# Reshaping a nanobody against a bacterial Hpt domain

The target is a bacterial Hpt domain-containing protein, possibly just one domain of it: MFDLNKVMEMVEGDKELLKELLNLFFSDYPEKLAKIHHALEKNDAKTVYETAHSLKGACGNLGLSRAYNLSLEIEKMCKEGKLERVEEAYKKLVKELDEFKQFVSDINL

The starting binder is a 114-residue nanobody, numbered sequentially along its chain: DVQLQESGGGLVQAGGSLRLSCAASGSTSDIIAMGWWRQAPGKEREFVARIVGRRLTKLADSVKGRFTISIDSAENTLALQMNRLKPEDTAVYYCFAAAGARYWGQGTQVTVSS

Structure prediction before any mutation:
């Protein structure tokens, strides 16, 4: 279940700012996911780590706890040299963010 | 946490210009938006301008064409260039930042005399 309470508190009820932050995130996350995917295909752990770190921060700003934790898992796998384990977490992260986008669309802010 | 320090306020004649700055310190990598609100005596605080993701700008209709918002690339320093100032622009100007929470500066006084 997605919960926008943290981000709503951050914007102090300013719905226009909330929409701008969400739209920025929705324009950005597909590119970051694609970058992770391409880096995985090339065994480029540094790029996977850096991109996952960026996505983790964005998810944290929006209070997306599950996506944040999935991004953190990917970071840790890269640091531990366990790149082969990233694919499962990556697929869950893609699903989670796409579901969040659909959730926001359904509530029609 | 993020700390915000405004500067650049003062007294200026109508038609003149001022440039406000807001320096951010602390956990500045968490900042996703910065901007300016203002509050005139006896009025509610009103939106002036913001920048989101360091690239998406918005200005209030009352200041479009006169004010410009920007961020200094190296320093997380927000600027508000205010041209063709009017007496109705007289207010305390507050910097804000969104970074997991919303943070406010202490305010800087802008006074535009006729």
């Amino acid at each position: 279940m997605f919960d926008l309470n943290k981000v709503m508190e951050m914007v102090e009820g300013d719905k226009e700012l909330l929409k701008e932050l969400l739209n920025l995130f929705f324009s950005d996350y597909p590119e970051k996911l694609a970058k992770i995917h391409h880096a995985l295909e090339k065994n480029d752990a540094k790029t996977v780590y850096e991109t996952a770190h960026s996505l983790k921060g964005a998810c944290g700003n929006l209070g997306l706890s599950r996506a944040y934790n999935l991004s953190l898992e990917i970071e840790k796998m890269c640091k531990e040299g366990k790149l082969e384990r990233v694919e499962e977490a990556y697929k869950k992260l893609v699903k989670e963010l796409d579901e969040f986008k659909q959730f926001v669309s359904d509530i029609n802010l | 946490d993020v700390q915000l320090q405004e500067s650049g306020g003062g007294l200026v004649q109508a038609g003149g210009s001022l440039r406000l700055s807001c320096a951010a310190s602390g956990s500045t990598s968490d900042i996703i938006a910065m901007g300016w609100w203002r509050q005139a005596p006896g009025k509610e605080r009103e939106f002036v301008a913001r920048i989101v993701g360091r690239r998406l700008t918005k200005l209030a209709d009352s200041v479009k064409g006169r004010f410009t918002i920007s961020i200094d690339s190296a320093e997380n320093t927000l600027a508000l260039q205010m041209n063709r100032l009017k007496p109705e622009d007289t207010a305390v100007y507050y910097c804000f930042a969104a970074a997991g929470a919303r943070y406010w500066g202490q305010g800087t006084q802008v006074t535009v005399s006729s």

The site is mostly helical. The target offers a hydrophobic patch (M10, V11, L17, L21, L24), an acidic edge (E16 and E20, plus loop residues E12 and D14) and a stretch of small and polar residues from H53 to N61. Initially, the binder's I32, V52, L56 and A98 cover the patch, while its R50 and K58 pair with the acidic edge.

Every structure and binding effect here is computed, so however plausible, none is a measurement. Each variant is built on and compared with the best design so far, called the reference.

## What does G100Y do in CDR3?

G100Y leaves the modelled interface about level. Glycine only grazes the target's M10 and N61, whereas tyrosine rests against G60 and N61, and its backbone hydrogen-bonds to N61. The added contact brings no clear benefit, and glycine stays.

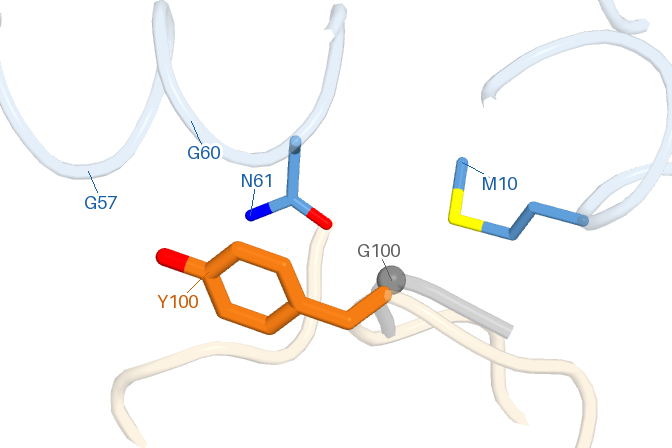
G100Y beside target M10, G57, G60 and N61, with the old side chain in gray, the new one in orange and target residues in blue. The close-ups each come from a single predicted structure, whose polar contacts are dashed; some don't hold up in repeat predictions, and the text doesn't count them.

## How does V52D fare in CDR2?

With V52D the modelled interface deteriorates sharply. Valine sits against the target's L21, but with aspartate the binder has no reliable placement. Burying a charge among leucines, near the target's E20, is probably costly. Valine stays.

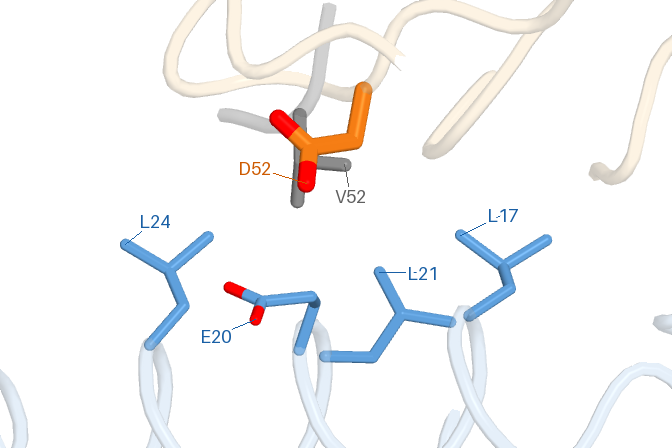
V52D with target L17, E20, L21 and L24.

## What happens with D30E and A99D together?

D30E in CDR1 and A99D in CDR3 give a predicted loss. Both original residues brush the target's N61, and alanine also brushes M10. The variant cannot be placed with confidence. A new charge near methionine may be unwelcome, but the swaps cannot be judged separately, and both are dropped.

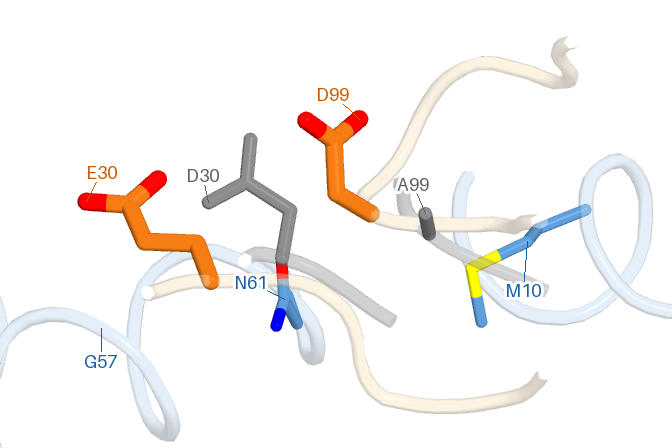
D30E and A99D with target M10, G57 and N61.

## What does G53D change in CDR2?

G53D makes little predicted difference. Aspartate leans on the target's L24, which glycine hardly reaches. It also approaches the like-charged target D28, whose salt bridge to binder R55 disappears. These effects may cancel, and the reference stands.

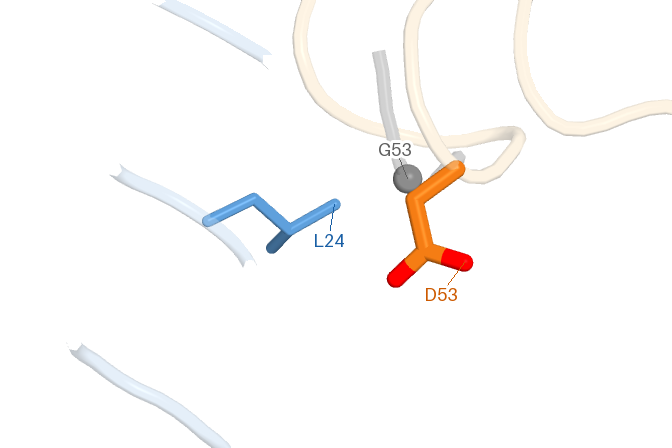
G53D with target L24.

## How does A98L affect CDR3?

A98L improves the modelled interface. Alanine contacts only the target's M10, while leucine reaches L17 too, plausibly filling space over the hydrophobic patch. The backbone of binder D30 also gains a hydrogen bond to target N61. This variant becomes the reference.

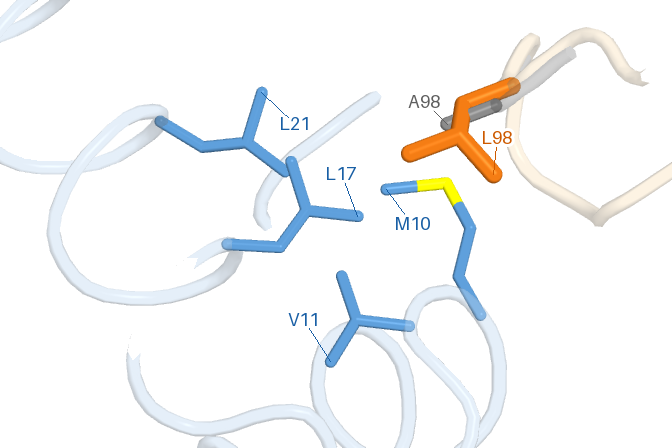
A98L with target M10, V11, L17 and L21.

## What if K58D reverses a CDR2 charge?

K58D brings a predicted loss. Lysine forms a salt bridge with the target's E16, whereas aspartate lies against E20, where repulsion is likely. Some hydrophobic packing appears elsewhere, but backbone hydrogen bonds to target N61 and binder R102's salt bridge to target E12 vanish. Lysine stays.

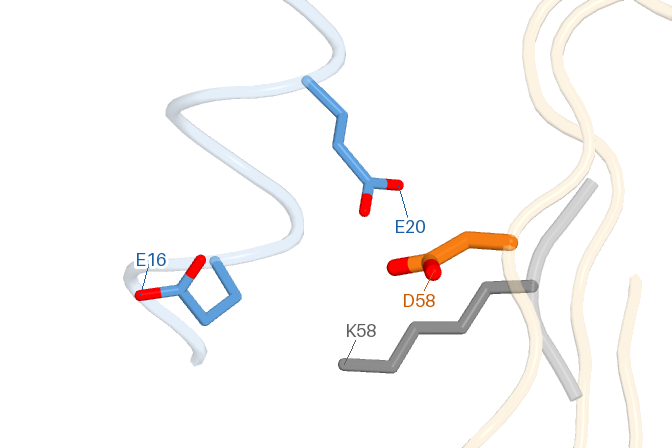
K58D with target E16 and E20.

## Does L56I matter in CDR2?

After L56I the modelled interface is much the same. In this reference leucine has no consistent contact, and isoleucine only skims the target's E20, so little seems to be at stake. Binder R55 picks up a hydrogen bond to target S27, but the swap is not kept.

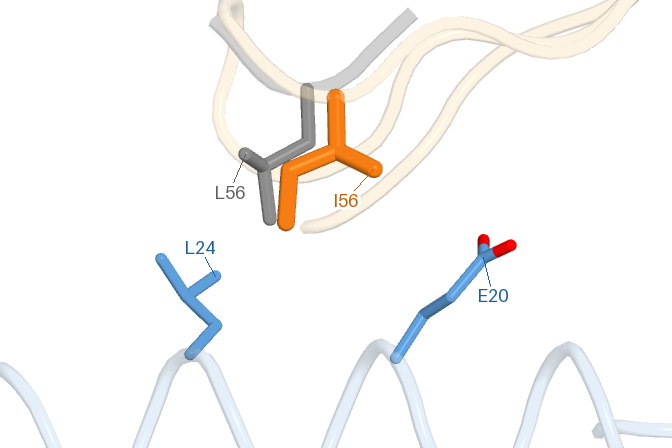
L56I with target E20 and L24.

## What do R50Q and R102K do as a pair?

R50Q in CDR2 and R102K in CDR3 produce no clear predicted change. Glutamine gives up arginine's salt bridges to the target's D14 and E20, and lysine touches target E12 without the former bridge. Binder V52 gains packing against target E20 and L21, which may compensate. Both arginines remain.

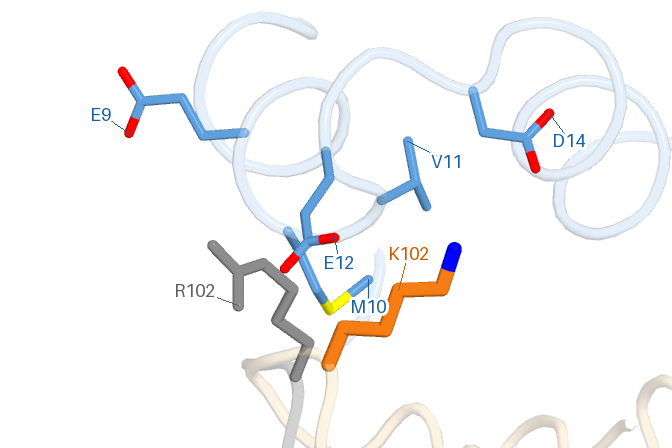
R102K with target E9, M10, V11, E12 and D14.

## What comes of D30N in CDR1?

D30N yields a predicted gain. Both residues hydrogen-bond to the target's N61 through their backbone, and binder L56 now meets target E20. These contacts explain little, though a neutral amide may be easier than a carboxylate to tuck against the helix. N30 joins the reference.

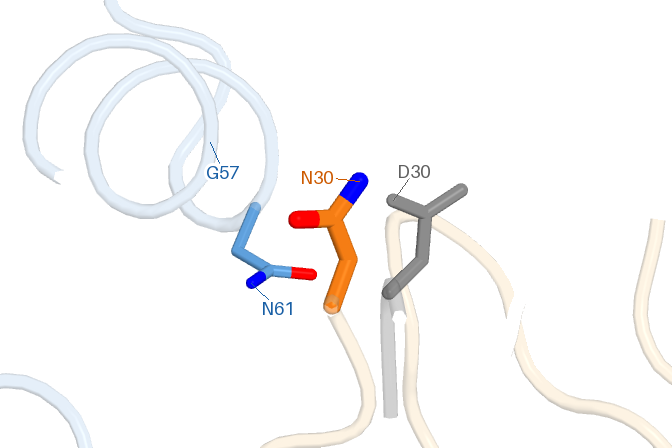
D30N with target G57 and N61.

## How do S29D and I32P play out in CDR1?

With S29D and I32P, the modelled interface improves. Serine has no lasting contact, but aspartate hydrogen-bonds to the target's H53. Proline keeps isoleucine's packing on target L21 and N61 and may stiffen the loop, while binder N30 adds a side-chain hydrogen bond to N61. Neither swap can be credited alone, and both carry forward.

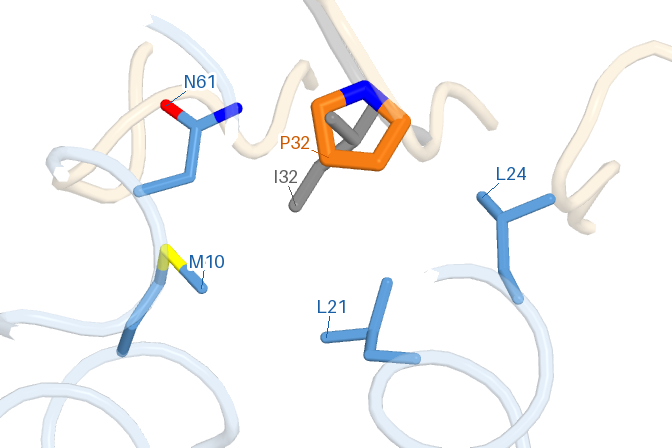
I32P with target M10, L21, L24 and N61.

## What does G100N do in CDR3?

G100N is neither a predicted gain nor a loss. Asparagine makes the same backbone hydrogen bond to the target's N61 as glycine. Together with the tyrosine result, this suggests the side chain matters little here. The reference is unchanged.

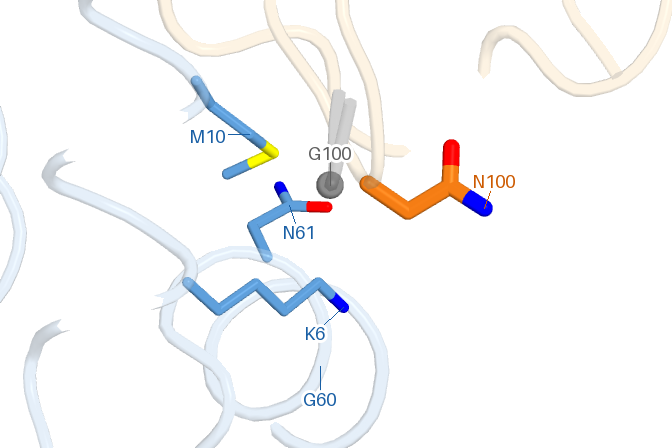
G100N with target K6, M10, G60 and N61.

## What follows from L56R, K58N and R102W?

L56R and K58N in CDR2, with R102W in CDR3, cause a large predicted loss. Arginine loosens leucine's contact with the target's E20. Asparagine trades the salt bridge to target E16 for a hydrogen bond to E20. Tryptophan still bonds to the target's M10 backbone but loses contact with E12. A weaker hold on the acidic edge could be responsible, though no swap is isolated. All are dropped.

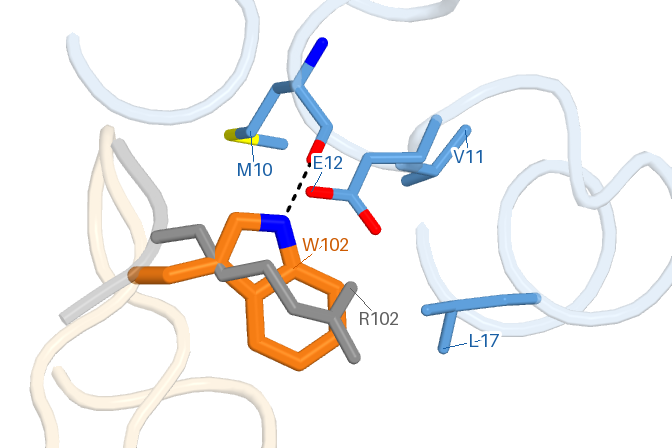
R102W with target M10, V11, E12 and L17.

## How does G53L fare in CDR2?

The modelled interface deteriorates badly with G53L. Leucine settles against the target's L24, and binder R55 pairs with target D28, but binder D29 and N30 lose hydrogen bonds to target H53 and N61. Since aspartate is tolerated here, leucine's greater bulk may be nudging CDR1 out of place. Glycine stays.

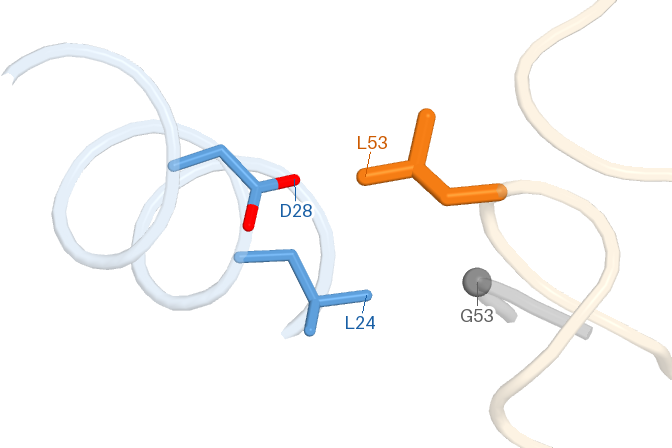
G53L with target L24 and D28.

## What does R50V change in CDR2?

R50V leads to a steep predicted loss. Arginine bridges the target's D14 and E20 and lies on L17, which valine scarcely reaches. The binder shifts, and CDR1 loses its hydrogen bonds to target H53 and N61. Glutamine is tolerated alongside R102K, so length and polarity may matter more than charge. Arginine stays.

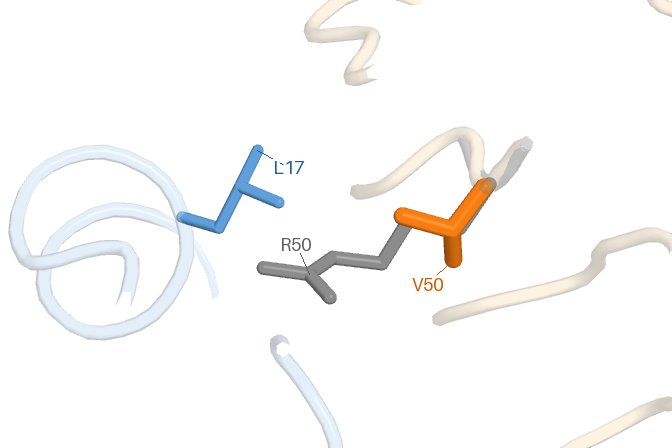
R50V with target L17, the old binder overlaid on the new pose.

## What about D29H and P32L in CDR1?

D29H with P32L gives a large predicted loss. Histidine fails to keep aspartate's hydrogen bond to the target's H53. Leucine contacts target L21 and N61 as proline does, but binder N30 loses its side-chain bond to N61. Either swap could be unsettling the loop, and neither is kept.

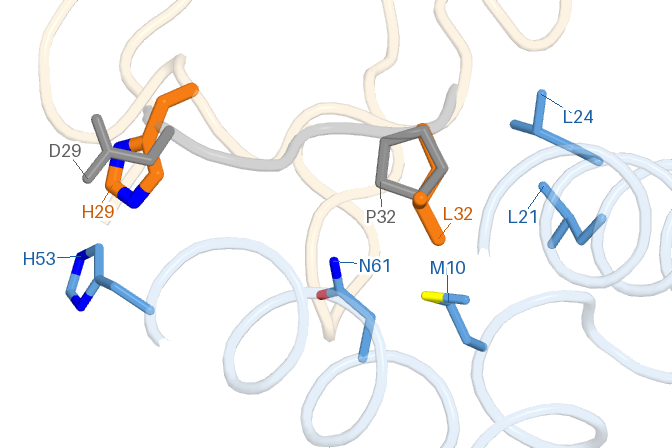
P32L and D29H with target M10, L21, L24, H53 and N61.

## How do R54E, R55D and L56V affect CDR2?

R54E, R55D and L56V together deliver a predicted gain. Positions 54 and 55 have no stable target contact before or after, and valine rests on the target's E20 as leucine does. Binder V52 gains packing on target L21, perhaps because the loop seats differently, but the contacts leave the cause unclear. All three enter the reference.

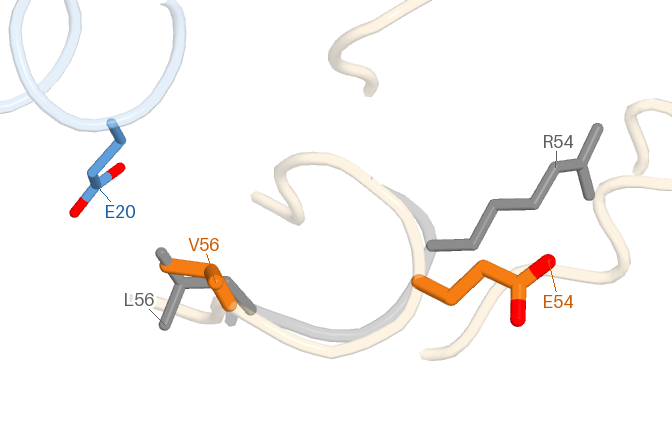
L56V and R54E with target E20.

## Does K58R matter in CDR2?

K58R leaves the modelled interface essentially unchanged. Arginine keeps the positive charge but only brushes the target's E16, without lysine's salt bridge. Given the aspartate result, a compatible charge may count for more than that particular pairing. Lysine stays.

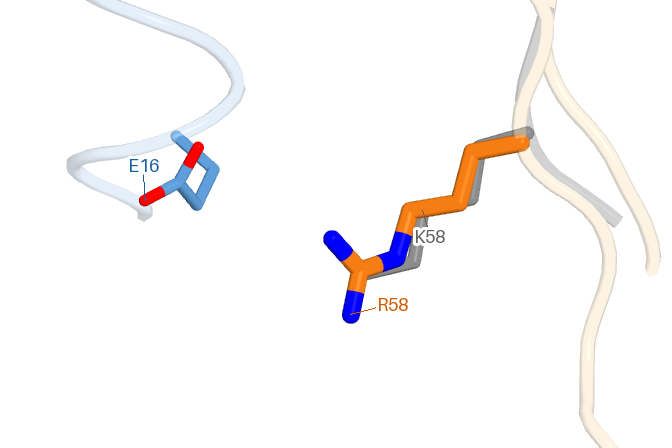
K58R with target E16.

## What does N30R do in CDR1?

N30R has little predicted effect. Asparagine nestles against the target's G57 and A58 and hydrogen-bonds to N61 and the S54 backbone. Arginine instead pairs with target D28, close to the like-charged target K32. The new salt bridge may offset the lost contacts, and asparagine stays.

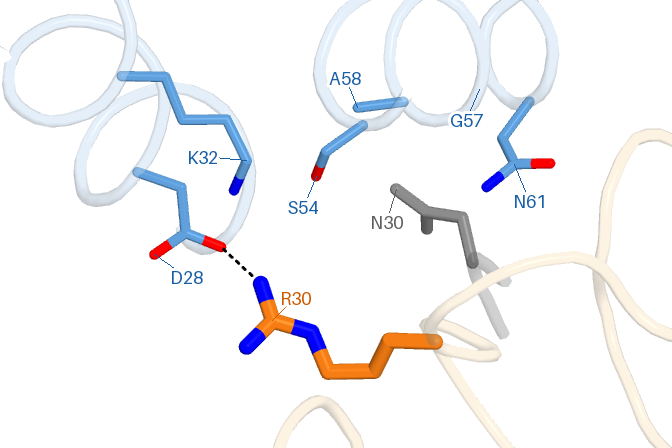
N30R with target D28, K32, S54, G57, A58 and N61.

## The resulting design

The best design carries S29D, D30N, I32P, R54E, R55D, L56V and A98L: DVQLQESGGGLVQAGGSLRLSCAASGSTDNIPAMGWWRQAPGKEREFVARIVGEDVTKLADSVKGRFTISIDSAENTLALQMNRLKPEDTAVYYCFALAGARYWGQGTQVTVSS

Its interface is confidently modelled and represents a large predicted gain over the start.

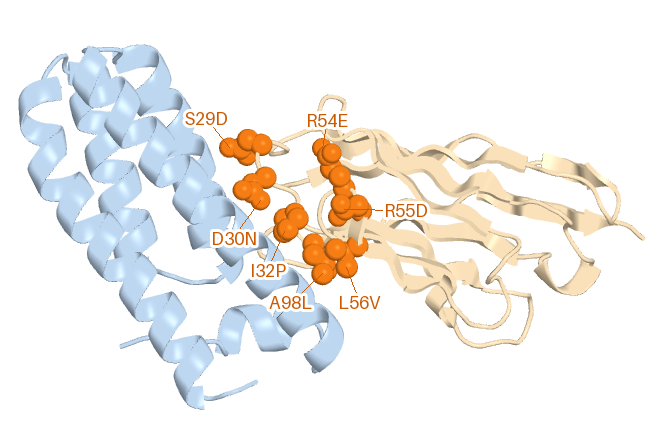
The whole final complex, with the target in pale blue, the binder in pale orange and side chains that differ from the start as orange spheres.

## What this target wants from a binder

The predictions favor nonpolar side chains over the hydrophobic patch: binder L98 on target M10 and L17, and binder V52 and P32 on target L21.

In CDR1, they favor binder D29 bonding to target H53 and a neutral N30 bonding to target S54 and N61, although arginine at 30 does about as well. Binder position 100 reaches target N61 through its backbone and accepts varied side chains.

Along the acidic edge, they favor long, polar and generally positive residues: binder R50 at target D14 and E20, binder K58 at target E16, and binder R102 at target E12. Individual salt bridges appear expendable.

The predictions argue against aspartate at binder positions 52 or 58, a bulky hydrophobe at 53 and a short one at 50. They also disfavor the combinations D30E/A99D, D29H/P32L and L56R/K58N/R102W. Several of the largest predicted losses coincide with broken CDR1 hydrogen bonds, so a swap is best judged across the whole interface.